User: The target is the beta-glucosidase BoGH3A from unclassified Prevotella, an enzyme of a family that releases glucose from sugar chains; the sequence may be only one of its domains. The binder is a nanobody, numbered here straight along its chain.
Target sequence: MSYTTFVYSDLQFSKQKIRADENCVVSCTIRNSGSRSGDEVVQLYIRDELASVSRPMMELKGFQRVNLQAGESKKIEFGITPEMLSMLNEQMQRVVEPGTFRIMIGASANDIRLRGIIEIL
Starting nanobody: QVKLEESGGGLVQAGGSLRLSCAASGSTSDIYDMGWFRQAPGKEREFVADINRGGNLTYYADSVKGRFTIYRDNYKNTVYLQMNSLKPEDTAVYYCNALAFEGNKNYWGQGTQVTVSS

Structure prediction before any mutation:
Amino acid sequence: MSYTTFVYSDLQFSKQKIRADENCVVSCTIRNSGSRSGDEVVQLYIRDELASVSRPMMELKGFQRVNLQAGESKKIEFGITPEMLSMLNEQMQRVVEPGTFRIMIGASANDIRLRGIIEIL
Amino acid sequence: QVKLEESGGGLVQAGGSLRLSCAASGSTSDIYDMGWFRQAPGKEREFVADINRGGNLTYYADSVKGRFTIYRDNYKNTVYLQMNSLKPEDTAVYYCNALAFEGNKNYWGQGTQVTVSS
């Protein structure tokens, strides 16, 4: 619902191979590339590539609203926590399984702008 | 270093089909996902489809689901996008993308034009 355009860039992770009980930080830069000020709701999605039980293909795990003037840029950070990566296993225990997770940042589930991968050891 | 080379674009009438190809060369062993994005004039680049390293998990933008099929030949390091039931709104430059694990590097091709006439 934006009246301007936003460019997403500079996707960075504090760490790409992490233990199941470890946090990491993903960051990116949002720039208003249009000619008017506007708001963007920057959204973080996580997709589990390998899971022992069924889970959604893409889950919204965070969001931040930013207001940017024309040409303005802002660095956005999200914490990725074990809770965000966890699921119930066959024994009804909440665990983070080893494997890869796709970390995605965009304006909606249908408008993904940046993609990265972390691995749980 | 990964190089991506797209092919298969062109002009087609609405309702028609095209198959895009994207061959990856260079340090391809670190590539996890391959996929397609597109950019229409005056619009931002948008996600179309991707496929994981194993070739068994695919994801599609809602606007193309059911009409486009992504698949991958790992022996050729090539990803394909079969585009059926094409509409004028599918007109765009289509960019191949590869997501490498090390450093979360995204590699992009130079794009191939797809034009769908009514």
What does the site look like?

Reply: It is mostly strand surface. Arginines R47, R102 and R115 lie near the acidic E49, with I117 as a greasy patch and F13 and Q16 on a loop at one side. In the starting nanobody, D50 in CDR2 forms salt bridges with all three arginines, Y32 in CDR1 rests on I117, and CDR3 covers the stretch from R115 to E119. No measured affinities back anything said here: structures and outcomes alike are computed predictions.

User: Take D to Y at position 33, in CDR1. The aspartate has a salt bridge with the target's R102 but sits close to E49, a like charge. What happens?

Reply: The mutant is superior by the score and becomes the running best. Y33 hydrogen-bonds to E49 and lies against E49, R102 and I117. D50 keeps its salt bridges with R102 and R115 but loses the one with R47. A likely reason is that an uncharged aromatic ring suits this mixed patch better than an acid beside E49.

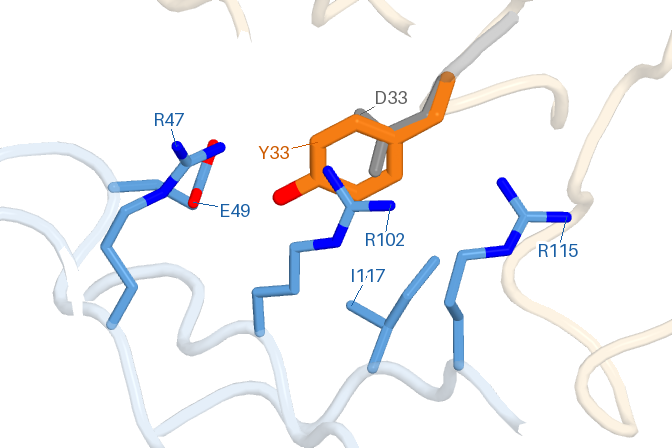
Close-up of D to Y at position 33, old side chain gray, new one orange, and target residues R47, E49, R102, R115 and I117 blue. In every panel, a dashed line is a polar contact in that particular model; the text counts only contacts that most of the models share.

User: Now two edits together: Y to F at position 33, and G to Y at position 103 in CDR3. Y33 has the contacts you just described, and G103's backbone hydrogen-bonds to the target's Q16.

Reply: This mutant scores far below the running best, which stays. The model finds no placement it trusts, so there are no new contacts to read. Phenylalanine lacks the hydroxyl of tyrosine, and tyrosine is far bulkier than glycine; either could hurt, and the pair can't be separated.

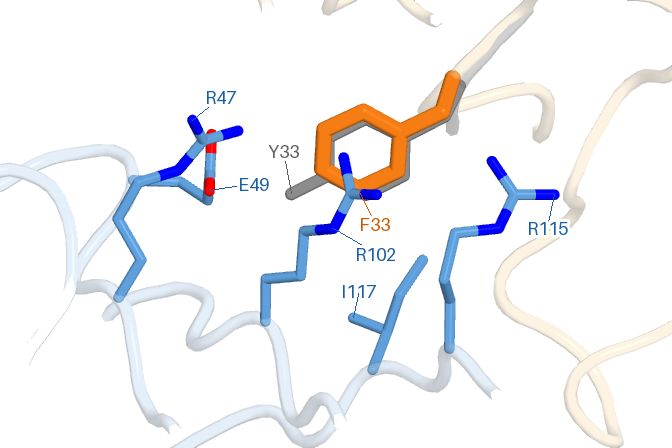
Close-up of Y to F at position 33, with target residues R47, E49, R102, R115 and I117.

User: What about N to D at position 104? This CDR3 asparagine touches F13 and G116, and its side chain hydrogen-bonds to the backbone of I117.

Reply: It is far inferior by the score, so the asparagine stays. Again no dependable pose emerges. The side chains are nearly the same size, so the new negative charge is the probable culprit.

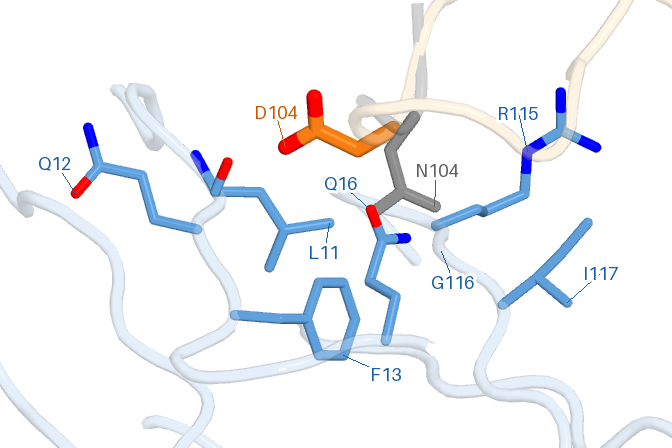
Close-up of N to D at position 104, with target residues including F13, Q16, G116 and I117.

User: And Y to H at position 33, on its own? The tyrosine bonds to E49 and leans on E49, R102 and I117.

Reply: The two score about level, and the running best is kept. H33 still hydrogen-bonds to E49 and still rests on R102 and I117. Histidine is also a polar ring, which probably explains how it stands in for tyrosine here.

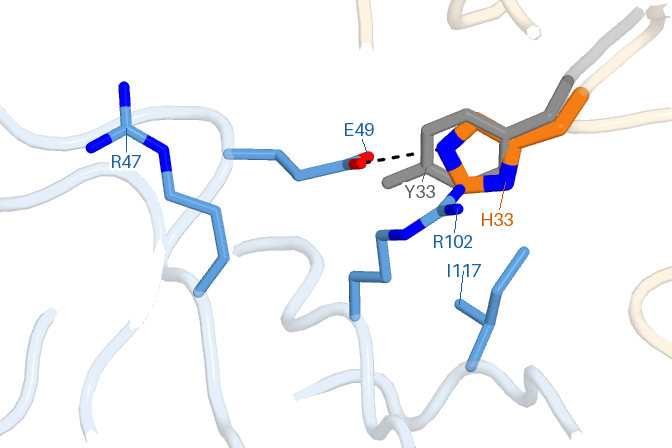
Close-up of Y to H at position 33, with target residues R47, E49, R102 and I117.

User: Next, a CDR3 pair: A to G at position 100 and E to V at position 102. The alanine only grazes I117, and the glutamate only grazes Q16.

Reply: The mutant scores above the running best and replaces it, so both edits carry forward. G100 has no steady contact and V102 still just brushes Q16. Elsewhere, the nanobody's E44 gains contact with V7, while D62 loses a hydrogen bond to N110. These contacts don't explain the gain, and nothing shows which edit matters.

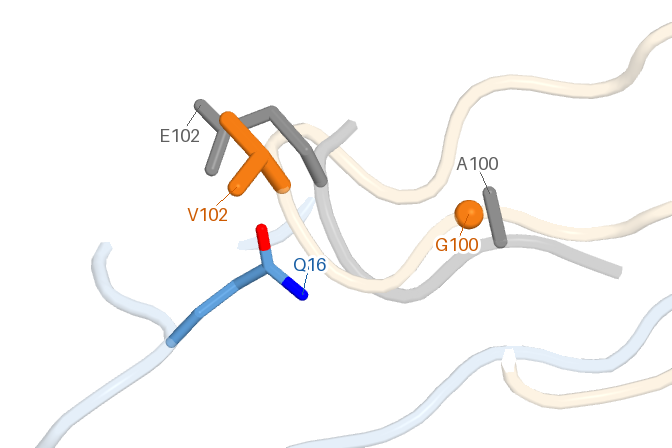
Close-up of A to G at position 100 and E to V at position 102, with target residue Q16.

User: Then Y to Q at position 33 with L to E at position 57. Y33 is as before, and L57, in CDR2, lies against the target's E49 and M57.

Reply: It is predicted to bind far more weakly, and neither edit is kept. The interface can't be modelled with confidence. One edit removes an aromatic ring and the other sets an acid near E49; both look unfavorable, but their shares are unknown.

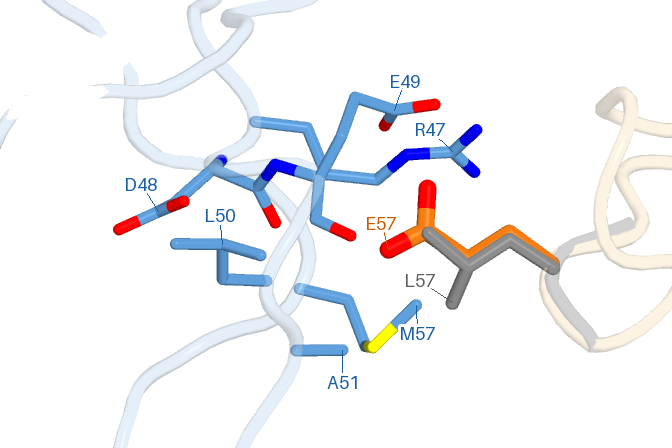
Close-up of L to E at position 57, laid onto the earlier design's pose, with target residues including R47, E49 and M57.

User: How about N to Q at position 106? That CDR3 asparagine hydrogen-bonds to R115.

Reply: There is next to no change in score, so the asparagine remains. Q106 merely skims R115, without the hydrogen bond. That bond may be worth little, or small gains elsewhere may offset it: Y32 reaches E49, and Y59 bonds to the backbone of I112.

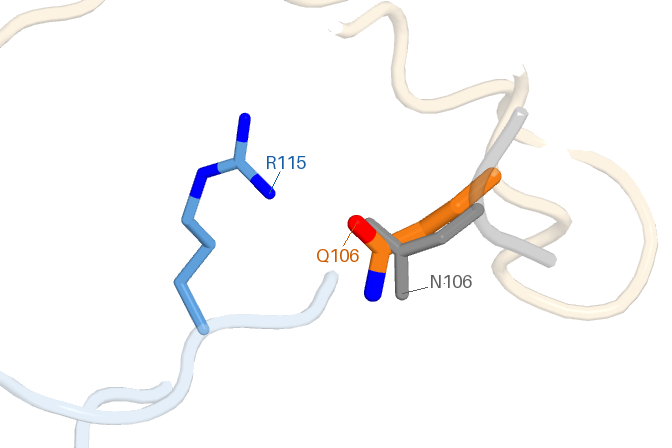
Close-up of N to Q at position 106, with target residue R115.

User: Both CDR1 tyrosines next: Y to H at position 32 and Y to H at position 33. Y32 touches T100 and I117; Y33 holds E49, R102 and I117.

Reply: This one is inferior by the score, and the running best stands. H32 keeps its contacts with T100 and I117, while H33 keeps only the hydrogen bond to E49. Since histidine at 33 alone scored level on an earlier running best, position 32 or the combination is suspect, though not proven.

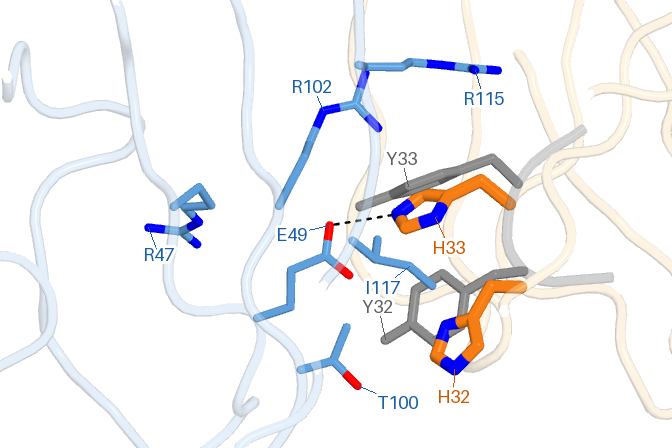
Close-up of Y to H at positions 32 and 33, with target residues including E49, T100, R102 and I117.

User: Let's move to CDR2, with D to Y at position 50. The aspartate has salt bridges with R102 and R115.

Reply: The score falls far below the running best, and D50 is retained. No reliable pose is left. Tyrosine carries no negative charge to pair with the two arginines, which is the likely problem.

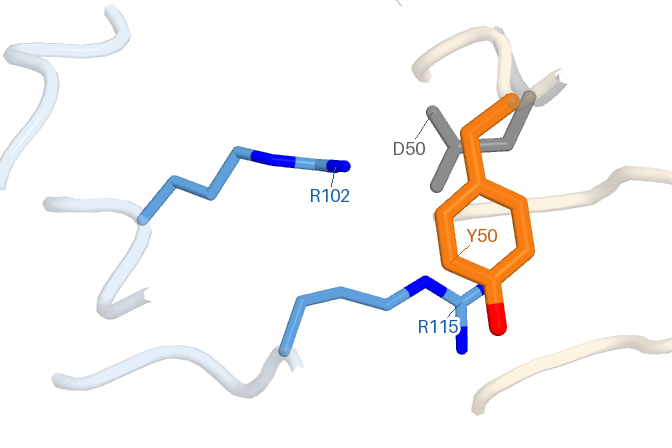
Close-up of D to Y at position 50, laid onto the earlier design's pose, with target residues R102 and R115.

User: And Y to P at position 59, also in CDR2? The tyrosine rests on M58 and I112, and its side chain hydrogen-bonds to the backbone of A109.

Reply: The mutant is predicted to bind more weakly, so Y59 stays. P59 makes only slight contact with R47 and R102. Y32 and Y33 pick up new hydrogen bonds, to E49 and R102, but these don't rescue the score. Proline has neither the ring nor the hydroxyl, a plausible cause.

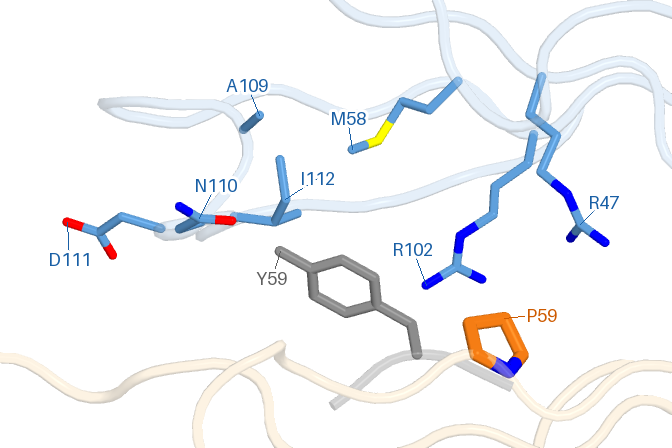
Close-up of Y to P at position 59, with target residues including R47, M58, R102, A109 and I112.

User: Another pair: Y to W at position 33 and F to L at position 101. In CDR3, F101 touches K17, I117, I118 and E119, and its backbone bonds to Q16.

Reply: By the score it is far inferior, and both edits are dropped. Yet W33 keeps the bond to E49 and spreads over E49, R102, R115, G116 and I117. L101 keeps its backbone bond but touches only I117. The contacts don't account for so large a drop, and the pair hides which edit is to blame.

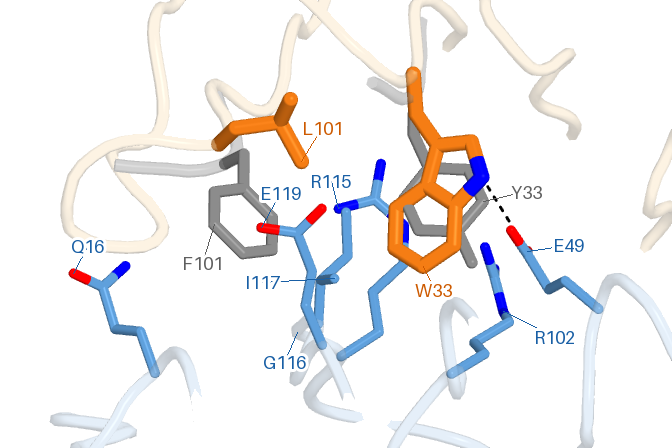
Close-up of Y to W at position 33 and F to L at position 101, with target residues including Q16, E49, R102, R115 and I117.

User: Back to position 50, with D to E. The charge is the same, and the old salt bridges are with R102 and R115.

Reply: Even so, the mutant scores far lower, and aspartate is kept. The model offers no pose to rely on. Glutamate is one carbon longer, so the fit here probably depends on size as well as charge.

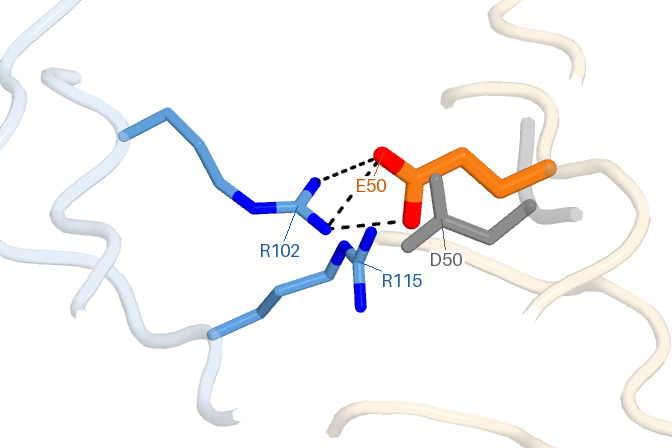
Close-up of D to E at position 50, with target residues R102 and R115.

User: What of Y to I at position 59 together with F to Y at position 101? Y59 has its M58, I112 and A109 contacts, and F101 its usual ones.

Reply: Predicted binding is much weaker, and the running best is unchanged. I59 shifts to R47, losing the old contacts; Y101 keeps the backbone bond to Q16 and touches I117 and E119. Losing the tyrosine at 59 may matter, as proline there also scored lower, but the share of each edit is unresolved.

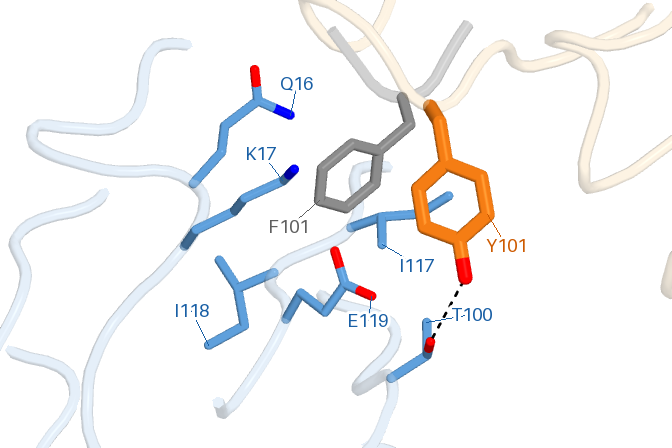
Close-up of F to Y at position 101, with target residues including Q16, K17, I117 and E119.

User: Now F to E at position 101, alone. The phenylalanine covers K17, I117, I118 and E119.

Reply: It is superior by the score and becomes the new running best. E101 keeps the backbone bond to Q16 and contact with I117, but gives up K17 and I118 and sits near E119, a like charge. Nearby, Y32 now also touches E49. The listed contacts don't explain this gain.

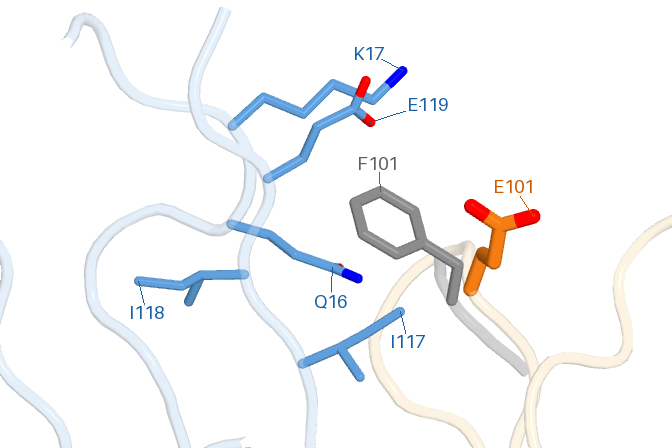
Close-up of F to E at position 101, with target residues Q16, K17, I117, I118 and E119.

User: Position 50 again, D to W, where the aspartate pairs with R102 and R115.

Reply: The result is far below the running best, so D50 remains. The nanobody is modelled in a different pose, with W50 against N23, C24 and V25. Without the acid, the arginine site probably loses its hold on the nanobody.

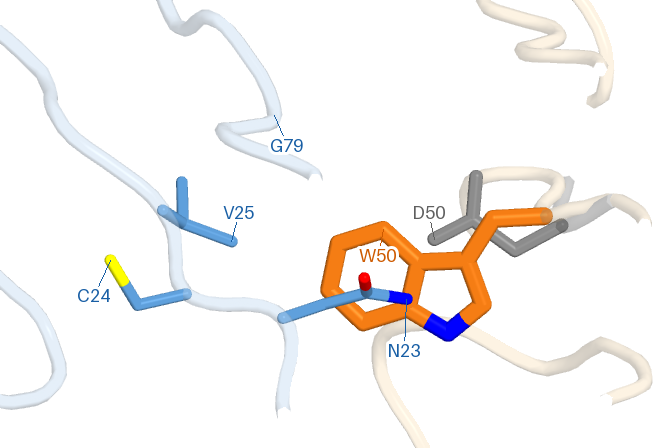
Close-up of D to W at position 50, the old binder laid onto the new pose, with target residues N23, C24, V25 and G79.

User: Consider Y to E at position 32. The tyrosine touches E49, T100 and I117.

Reply: The mutant is far inferior by the score, and Y32 is kept. No trustworthy pose appears. The edit trades an aromatic ring for an acid close to E49, so repulsion and lost packing are both likely.

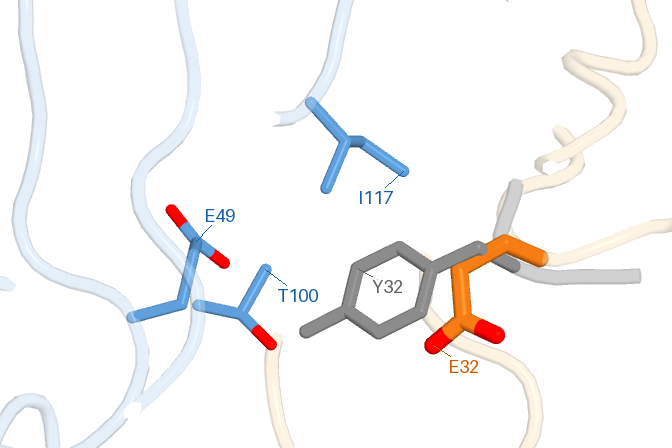
Close-up of Y to E at position 32, with target residues E49, T100 and I117.

User: And Y to R at position 59? The tyrosine lies on M58 and I112 and hydrogen-bonds to the backbone of A109, D111 and I112.

Reply: It is predicted to bind far more weakly, and the tyrosine stays. The modelled interface is not dependable. A positive charge near the target's own arginines is a likely handicap.

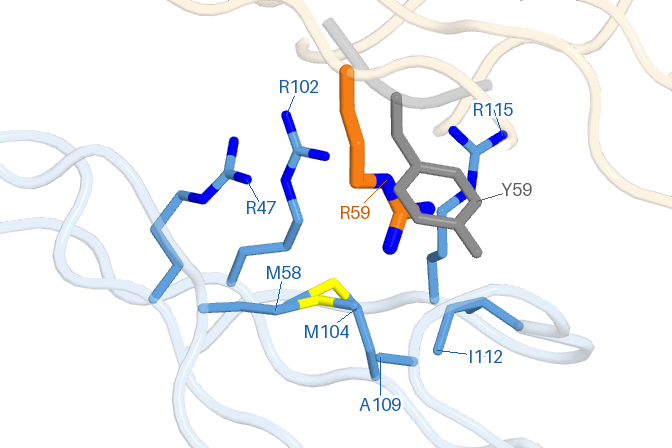
Close-up of Y to R at position 59, with target residues including R47, M58, R102, A109 and I112.

User: What about D to S at position 50, with the same two salt bridges at stake?

Reply: This scores far below the running best, which keeps its aspartate. No firm pose results. Serine is small and polar but uncharged, so it can't replace those salt bridges.

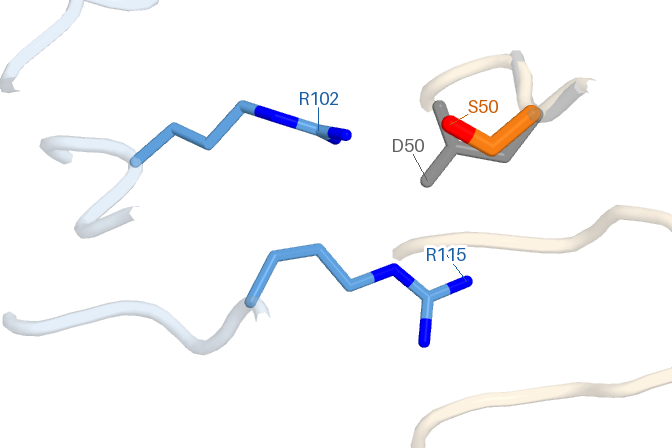
Close-up of D to S at position 50, laid onto the earlier design's pose, with target residues R102 and R115.

User: Which design comes out on top overall?

Reply: The one carrying Y33, G100, E101 and V102. It is far superior to the start by the score, and its predicted interface is confident.
Final nanobody: QVKLEESGGGLVQAGGSLRLSCAASGSTSDIYYMGWFRQAPGKEREFVADINRGGNLTYYADSVKGRFTIYRDNYKNTVYLQMNSLKPEDTAVYYCNALGEVGNKNYWGQGTQVTVSS

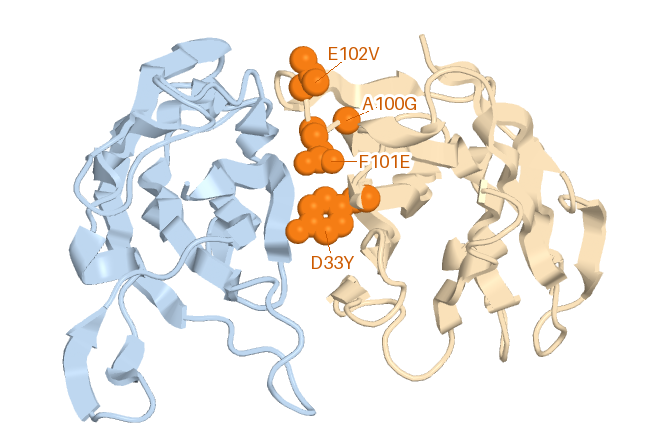
The whole final complex, target pale blue and nanobody pale orange, with the side chains that differ from the start as orange spheres.

User: So what does this target want from a binder?

Reply: The predictions favor a short acid at position 50, facing R102 and R115. Tyrosine, glutamate, tryptophan and serine all score far lower there, so neither charge alone nor bulk is enough.

Around it, they favor polar aromatic side chains. Tyrosine at 33 meets E49, R102, R115 and I117, and beats aspartate; histidine alone is about as good. Phenylalanine, glutamine and tryptophan were tried there only alongside other edits, so their own effects stay open. Tyrosine at 32 spans E49, T100 and I117, where glutamate is strongly disfavored. Tyrosine at 59 covers M58 and I112 and bonds to nearby backbone; proline is worse and arginine much worse.

In CDR3, asparagine at 104 is worth keeping, since aspartate scores far lower. Position 106 tolerates asparagine or glutamine. Glutamate at 101 and the pair G100 and V102 are favored for reasons the contacts don't show. L57 and G103 were changed only in failing pairs, so leaving them alone is the cautious choice.

What to avoid is an acid at 32 beside E49, an arginine at 59 near the target's arginines, and any loss of D50. Charge isn't a blanket rule, though: E101 is favored despite sitting near E119.